The target is the CRISPR-associated endoribonuclease Cas2 from Cyanobacteriota.

Target sequence: MLVLITYDIPDNKRRTKLATFLEGYGRRVQKSVFECFLTQAEMQELHRRIQRRVNPDEDNVRFYWLTPQSVAKSLAIGSDPPTPPPNVYII

Starting minibinder sequence: QIILYNMSPRALRTLKALERGEVLSERDKRILRANLHLQLQRVRRQEPAAMVRRARRVFRRIYRRIRAQ

Backbone model:
Amino acid sequence: MLVLITYDIPDNKRRTKLATFLEGYGRRVQKSVFECFLTQAEMQELHRRIQRRVNPDEDNVRFYWLTPQSVAKSLAIGSDPPTPPPNVYII
Amino acid sequence: QIILYNMSPRALRTLKALERGEVLSERDKRILRANLHLQLQRVRRQEPAAMVRRARRVFRRIYRRIRAQ
């Protein structure tokens, strides 16, 4: 399932640290927008981990659940539409 | 052989760079560590104990290479 994460964080240091953290979870599709293919449990844990990294008095972070049907219908200009990243094999 | 599902693009590029012997930035190290944490949780949920042990060994090897830089 796709989780769309968007944020508005005025503080430069917090914003940069969150972006770096989210790069481990998904694709950065705009400056403050990430597409993360996660389970519900993974999203809930990510939500908890992000809570510790933001200031709720100043920062805004939103999490949107997109069903596979919604993802399949999604369009994009200037980049590929949302698709799951490939699986990777390592030894 | 270990399968990593839906690996984030930056984490994948970072892993490949590490495999090529490149020195990673501190930012890239943090990105790779975050993804490997997620991947280990996925293996624990989906795989038998033998595969979980194998994945832990592979991930420890990667962590050691990061620390050695």

Every structure and every effect on binding described here comes from computation, not experiment.

If p.Leu4Phe/p.Pro9Ala were the only difference from the starting binder, our first incumbent, would predicted binding remain the same?

Result: No, it is predicted to decrease. On the binder's strand, Phe4 keeps leucine's backbone hydrogen bond to target Val88 and its contact with target Ile90. In the first helix, Ala9 loses proline's contact with target Arg27. Either replacement could be responsible.

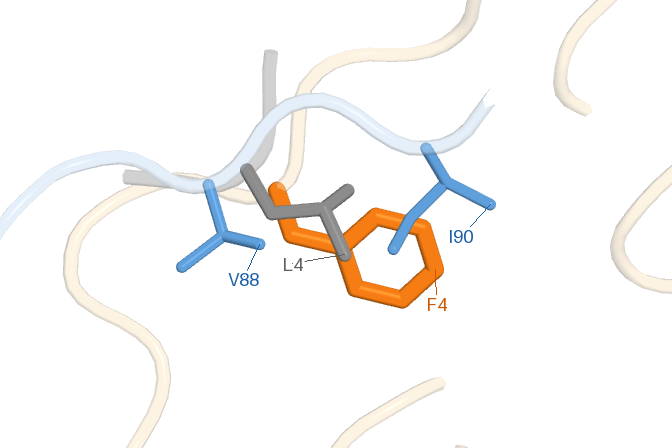
Close-up of p.Leu4Phe, with the old side chain gray, the new one orange, and target Val88 and Ile90 blue. These views use one predicted model apiece and draw its polar contacts as dashes; the text counts only contacts that most of the models share.

Does p.Gln1Phe/p.Ile3Gln/p.Leu38Ile weaken or strengthen modelled binding?

Result: It weakens it in the model. Binder Phe1 reaches target Ile91, and Gln3 and Ile38 keep their predecessors' partners, but binder Asn6 loses its backbone hydrogen bond to target Asn87. Isoleucine branches closer to the backbone than leucine and may fit target Tyr25 and Glu42 less well, though its effect is not isolated.

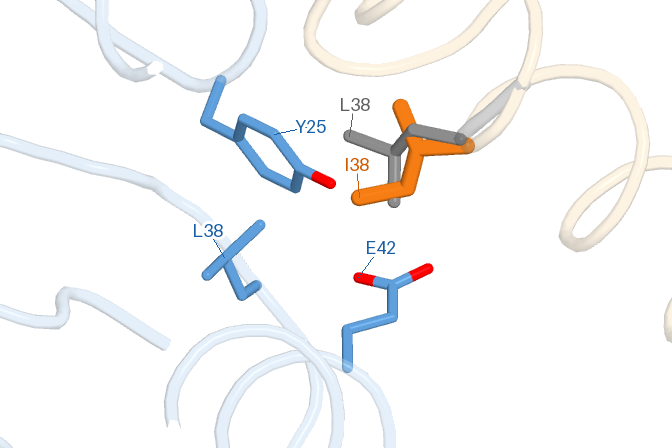
The binder's p.Leu38Ile beside target Tyr25, Leu38 and Glu42.

Could you tell me whether the p.Ile2His/p.Leu4Asn/p.Arg30Ser variant loses or gains predicted affinity relative to the incumbent?

Result: It loses predicted affinity. Binder Ile2 and Leu4 both rest against target Ile90; their polar successors give up that packing, and position 2 also loses its backbone hydrogen bond. Binder position 30 only grazes target Thr20 either way, so the strand is the likelier source of the loss.

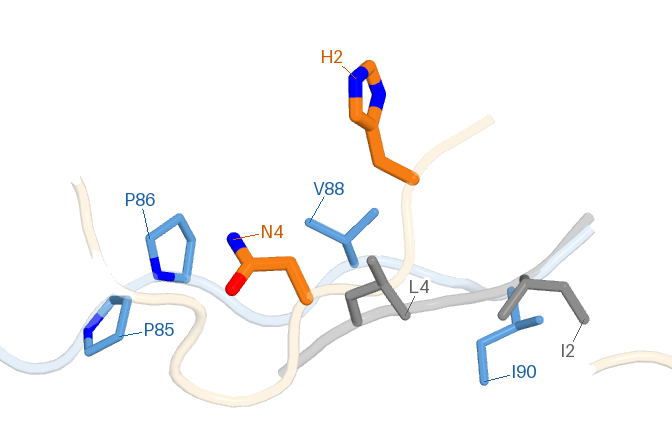
Replacements p.Leu4Asn and p.Ile2His with target Pro85, Pro86, Val88 and Ile90.

In deciding what to keep, should we expect the p.Ala68Ser variant to bind worse than the incumbent?

Result: No, it is expected to bind about the same, and the incumbent stays. Neither side chain, at the end of the binder's third helix, makes lasting contact with the target.

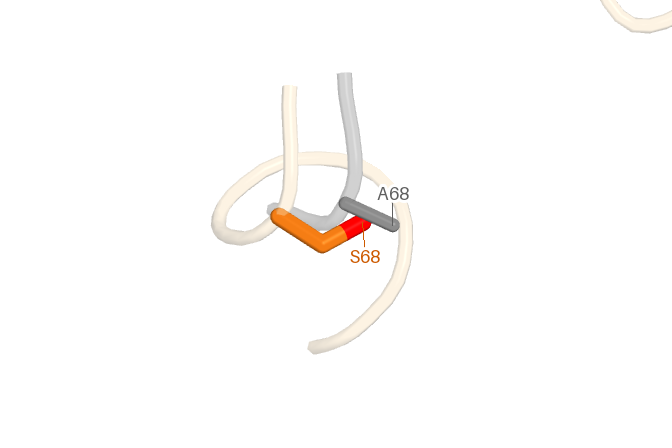
Replacement p.Ala68Ser, with no target residue near enough to draw.

Would p.Arg30Asp strengthen the binder's predicted grip?

Result: Yes, predicted binding strengthens, and this variant becomes the incumbent. Position 30, in the binder's second helix, still only brushes target Thr20, so direct contact does not explain the gain. Elsewhere, binder Ala34 meets target Phe21 and binder Asn6 hydrogen-bonds to the backbone of target Pro85, while some other packing lapses. The charge reversal may act indirectly, by changing how the helix sits.

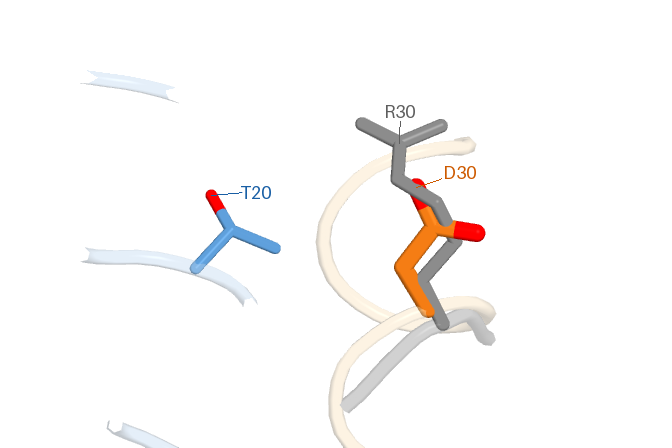
Replacement p.Arg30Asp near target Thr20.

Any predicted binding penalty from p.Tyr5Thr/p.Leu38Trp?

Result: Yes, a large penalty is predicted. Binder Trp38 adds contact with target Leu38 and a hydrogen bond to the backbone of target Gly24, and binder Thr5 settles against target Asn87. However, binder Asn6 and Arg61 lose hydrogen bonds to the target's C-terminal segment. The bulky indole may shift the binder at their expense, although Thr5 could also disturb its neighbor.

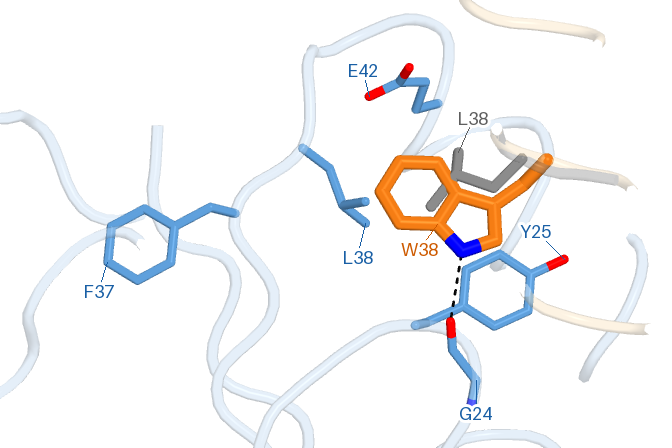
The binder's p.Leu38Trp among target Gly24, Tyr25, Phe37, Leu38 and Glu42.

If p.Gln46Arg/p.Ile66Met were the only difference from the incumbent, would computed binding remain the same?

Result: No, computed binding increases, and both replacements are carried forward. Binder Arg46, in the second helix, comes just within reach of target Thr39 and Glu42, which glutamine does not. Binder position 66 stays off the interface, while binder Asn6 gains a hydrogen bond to target Asn87. Attraction between Arg46 and the acidic Glu42 is plausible, but neither replacement is tested alone.

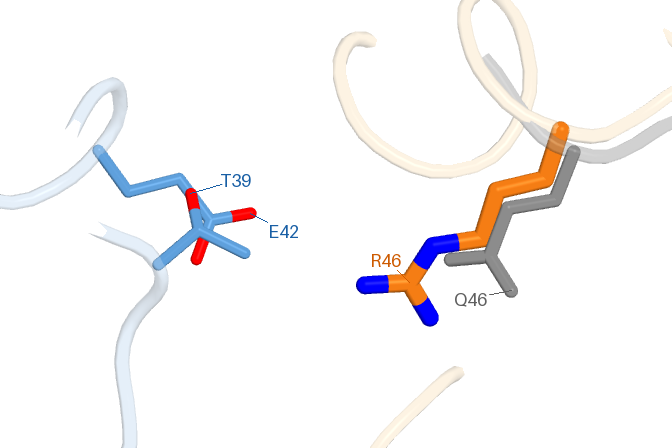
Replacement p.Gln46Arg near target Thr39 and Glu42.

Does p.Tyr5Phe/p.Arg45Leu weaken or strengthen predicted binding?

Result: It is predicted to weaken it. Binder position 5 skims target Asn87 with or without its hydroxyl. Binder Arg45 lies at the edge of target Thr39, Ala41 and Glu42, whereas Leu45 has no stable partner. Removing a positive charge near Glu42 may be the cost, though strand contacts also slip, including that of binder Ile2 with target Ile90.

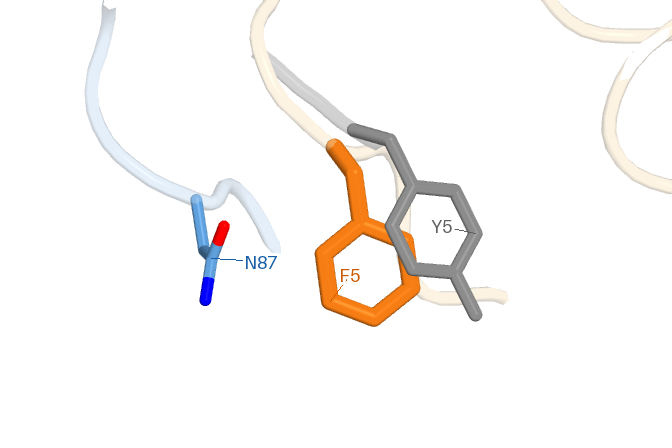
Replacement p.Tyr5Phe beside target Asn87.

Could you say whether the p.Ile2Val/p.Val58Lys variant loses or gains modelled affinity?

Result: Neither gain nor loss is predicted, so the incumbent stays. The backbone bond and packing at binder position 2 move from target Ile90 to Ile91. In the binder's third helix, Val58 touches both of these, while Lys58 keeps only Ile91. The strand pairing appears to slide into a comparable arrangement.

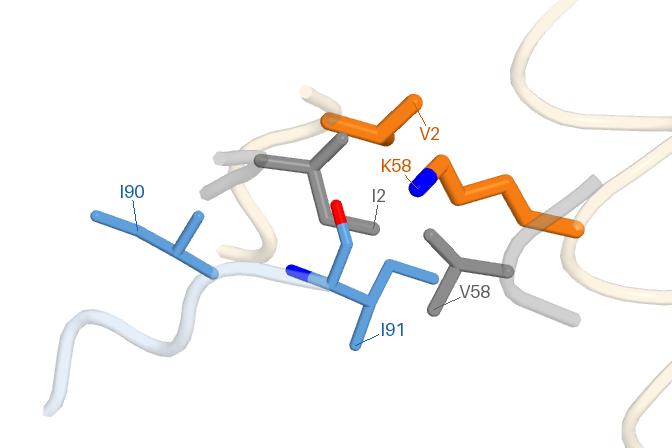
Replacements p.Ile2Val and p.Val58Lys with target Ile90 and Ile91.

May I ask whether the p.Leu4Phe variant is expected to bind worse than the incumbent?

Result: Yes, it is predicted to bind worse, and here the replacement stands alone. Binder Phe4 retains leucine's contacts with target Val88 and Ile90, but binder Val58 parts from target Ile90 and Ile91, and binder Asn6 loses a hydrogen bond to target Asn87. The larger ring probably crowds the surrounding packing.

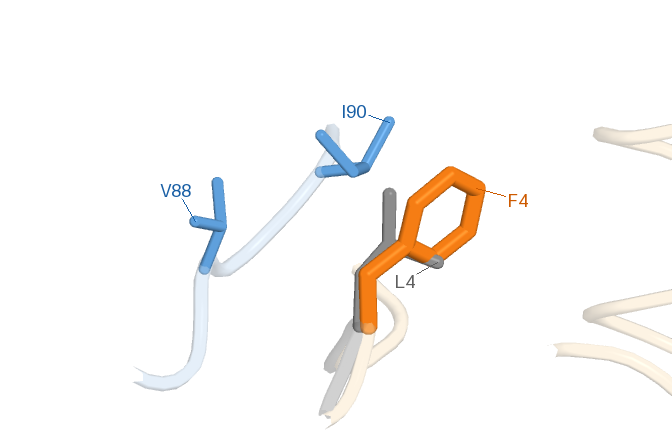
Replacement p.Leu4Phe with target Val88 and Ile90.

Would p.Met7Phe/p.Leu38His tighten the binder's modelled hold on the target?

Result: No, the modelled hold weakens. In the binder's loop, Phe7 keeps the backbone bond to target Pro86 and adds contact with target Val88, but neighboring Asn6 loses hydrogen bonds to target Pro85 and Asn87. Binder His38 still meets target Tyr25 and Glu42, though its polar ring may suit that spot less than leucine. The two effects cannot be separated.

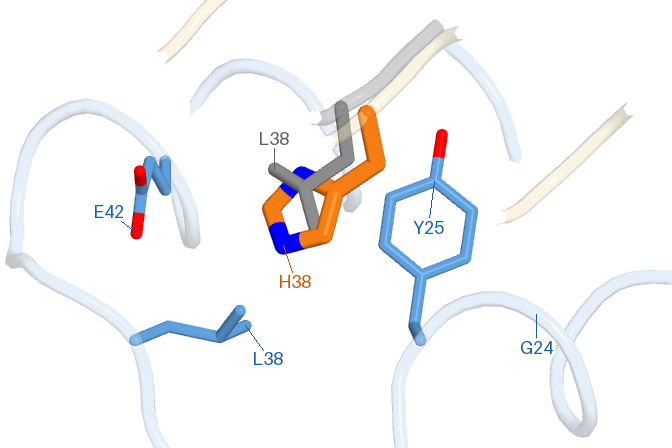
The binder's p.Leu38His among target Gly24, Tyr25, Leu38 and Glu42.

Any computed binding penalty from p.Ile3Pro?

Result: None is predicted, and no bonus either, so the incumbent stays. Binder Pro3 gives up isoleucine's packing against target Asn87 and Tyr89, while binder Ile2 switches from target Ile90 to Ile91. Proline often disrupts strands, but here the shifted pairing may compensate.

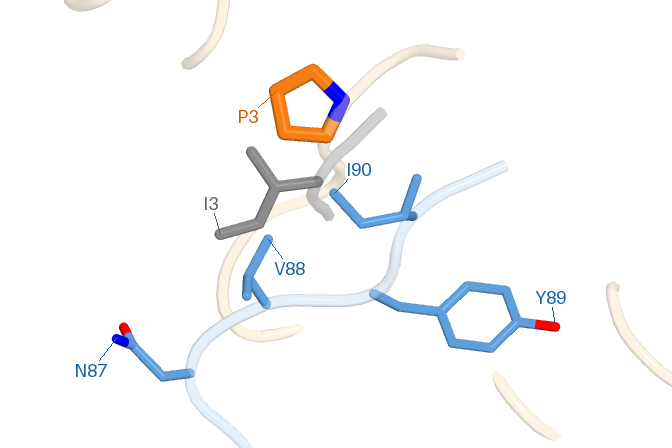
Replacement p.Ile3Pro along target Asn87, Val88, Tyr89 and Ile90.

If p.Asn6Gly/p.Pro9Glu were the only difference from the incumbent, would predicted binding remain the same?

Result: Yes, it is predicted to stay about level, and the variant is not kept. Binder Gly6 lacks asparagine's contacts with target Pro85, but keeps a backbone bond to target Asn87 and forms another with target Pro86, perhaps an even trade. Binder Glu9 touches target Arg27 more faintly than proline does.

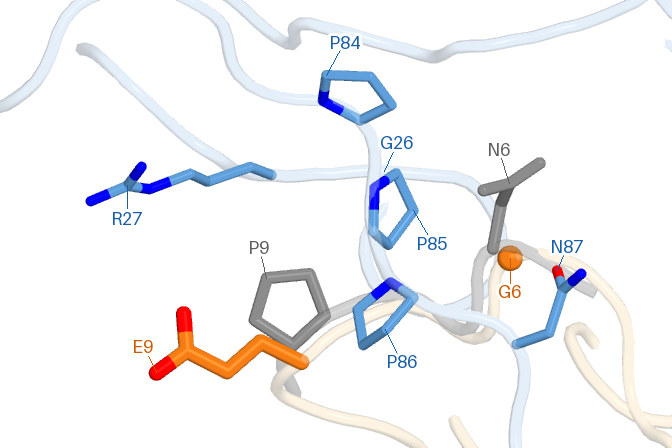
Replacements p.Asn6Gly and p.Pro9Glu with target Gly26, Arg27 and Pro84 through Asn87.

Does p.Ile3Val/p.Ser8Leu/p.Ile31Gln weaken or strengthen computed binding?

Result: Computed binding weakens. In the binder's loop, Ser8 hydrogen-bonds to the backbone of target Glu23; Leu8 spreads over target Gly24 through Gly26 but forfeits that bond, and nearby loop backbone bonds go too. Binder Gln31 loses isoleucine's contact with target Thr20, and Val3 only skims the target strand. A crowded loop is one possible cause among several.

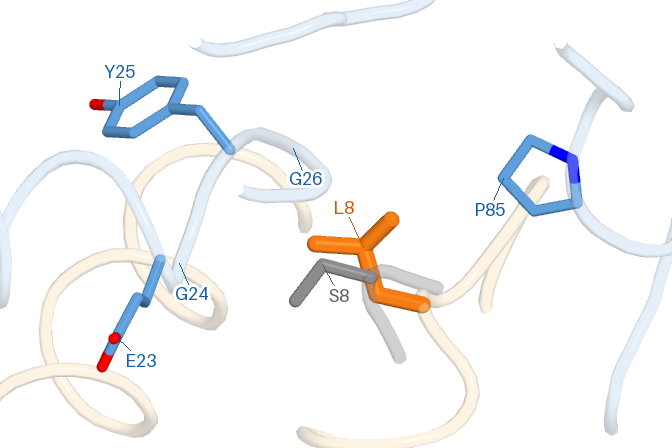
Replacement p.Ser8Leu with target Glu23 through Gly26 and Pro85.

Would you tell me whether the p.Pro9Tyr/p.Leu38Glu variant loses or gains predicted affinity?

Result: It loses a great deal of predicted affinity. The binder cannot be placed reliably, so there are no new contacts to interpret. In the incumbent, Pro9 touches target Arg27, and Leu38 lies against target Tyr25 and Glu42. Glutamate at binder position 38 might repel Glu42, although Tyr9 may contribute.

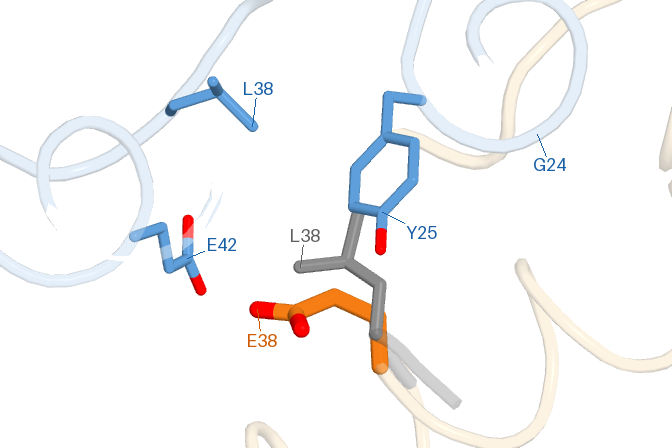
The binder's p.Leu38Glu with target Gly24, Tyr25, Leu38 and Glu42.

In choosing between designs, should we expect the p.Pro9Glu/p.Ala11Gly/p.Asn35Ala variant to bind worse than the incumbent?

Result: No, it is expected to bind better, and it becomes the incumbent. Binder Glu9 leaves target Arg27, Gly11 remains marginal to target Glu23, and Ala35 stays against target Gly24 without asparagine's hydrogen bond. These contacts do not explain the gain. Alanine, small and helix-favoring, might seat the second helix better, but its share is unknown.

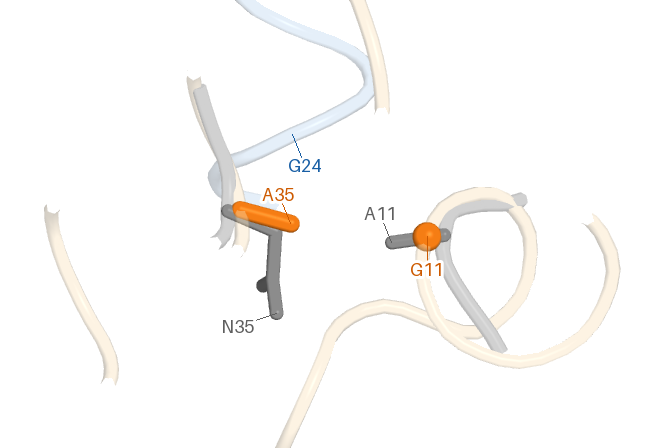
Replacements p.Asn35Ala and p.Ala11Gly near target Gly24.

Would p.Ile2Gln/p.Ile3Ser/p.Arg10Tyr strengthen the predicted grip?

Result: No, the predicted grip weakens sharply. Binder Gln2 loses both the backbone bond and the packing with target Ile90, and Ser3 keeps target Tyr89 but not Asn87. In the binder's first helix, Tyr10 still touches target Glu23 but cannot reproduce arginine's salt bridge. Losses in strand pairing and charge pairing probably add up.

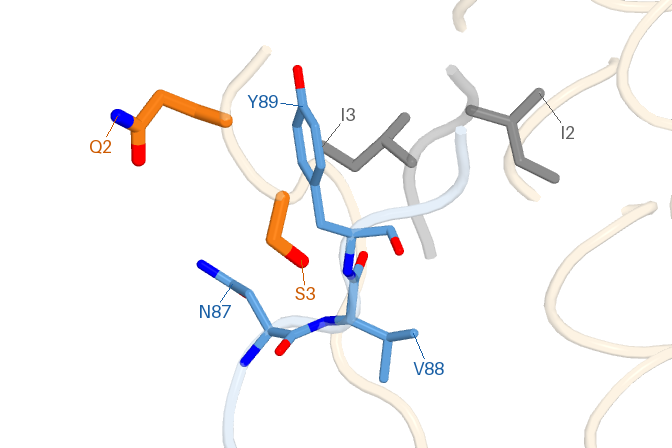
Replacements p.Ile3Ser and p.Ile2Gln with target Asn87, Val88 and Tyr89, the old binder overlaid on the new pose.

Any modelled binding penalty from p.Ile3Leu/p.Arg10Glu/p.Gly11Asn?

Result: Yes, a penalty is predicted. Binder Leu3 keeps isoleucine's partners and adds target Val88. Binder Asn11 gains a hydrogen bond to the backbone of target Glu23 as binder Ser8 loses its own. Binder Glu10 replaces the salt bridge to Glu23 with a nearby like charge, a likely liability even though binder Arg27 now pairs with that glutamate.

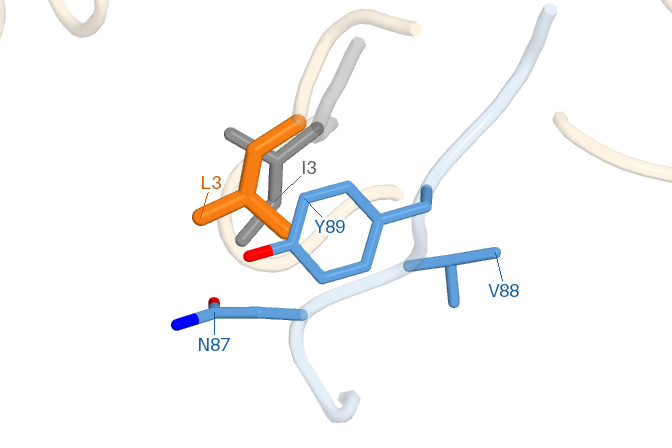
Replacement p.Ile3Leu with target Asn87, Val88 and Tyr89.

The best design overall carries p.Pro9Glu/p.Ala11Gly/p.Arg30Asp/p.Asn35Ala/p.Gln46Arg/p.Ile66Met. It is predicted to bind far better than the start, with a confidently modelled interface.

Final sequence: QIILYNMSERGLRTLKALERGEVLSERDKDILRAALHLQLQRVRRREPAAMVRRARRVFRRIYRRMRAQ

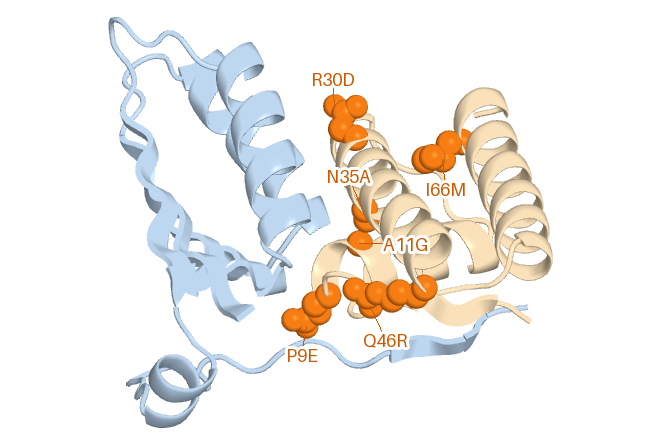
The final complex, with the target pale blue, the binder pale orange, and side chains that differ from the start as orange spheres.

The predictions favor a binder strand paired with target Val88 through Ile90, with aliphatic side chains at binder positions 2 and 4. Leucine suits position 4 better than phenylalanine, and variants with polar residues at either position fare worse. Position 3 is more forgiving. In the following loop, they favor preserving hydrogen bonds, from binder position 6 to target Asn87 and from the small Ser8 to the backbone of target Glu23.

On the helices, they favor binder Arg10 opposite target Glu23, Ile31 against target Thr20, and alanines at 34 and 35 against target Phe21 and Gly24. Binder Leu38 covers target Tyr25, binder His37 and Gln41 hydrogen-bond to target Glu45, and arginines at binder positions 42, 45 and possibly 46 complement target Glu42. Aspartate is preferred to arginine at binder position 30, the only gain traced to a single replacement.

The predictions argue against acidic residues facing target Glu23 or Glu42, against removing the arginines near them, and against replacing binder Leu38, although each of these warnings rests on variants with several replacements.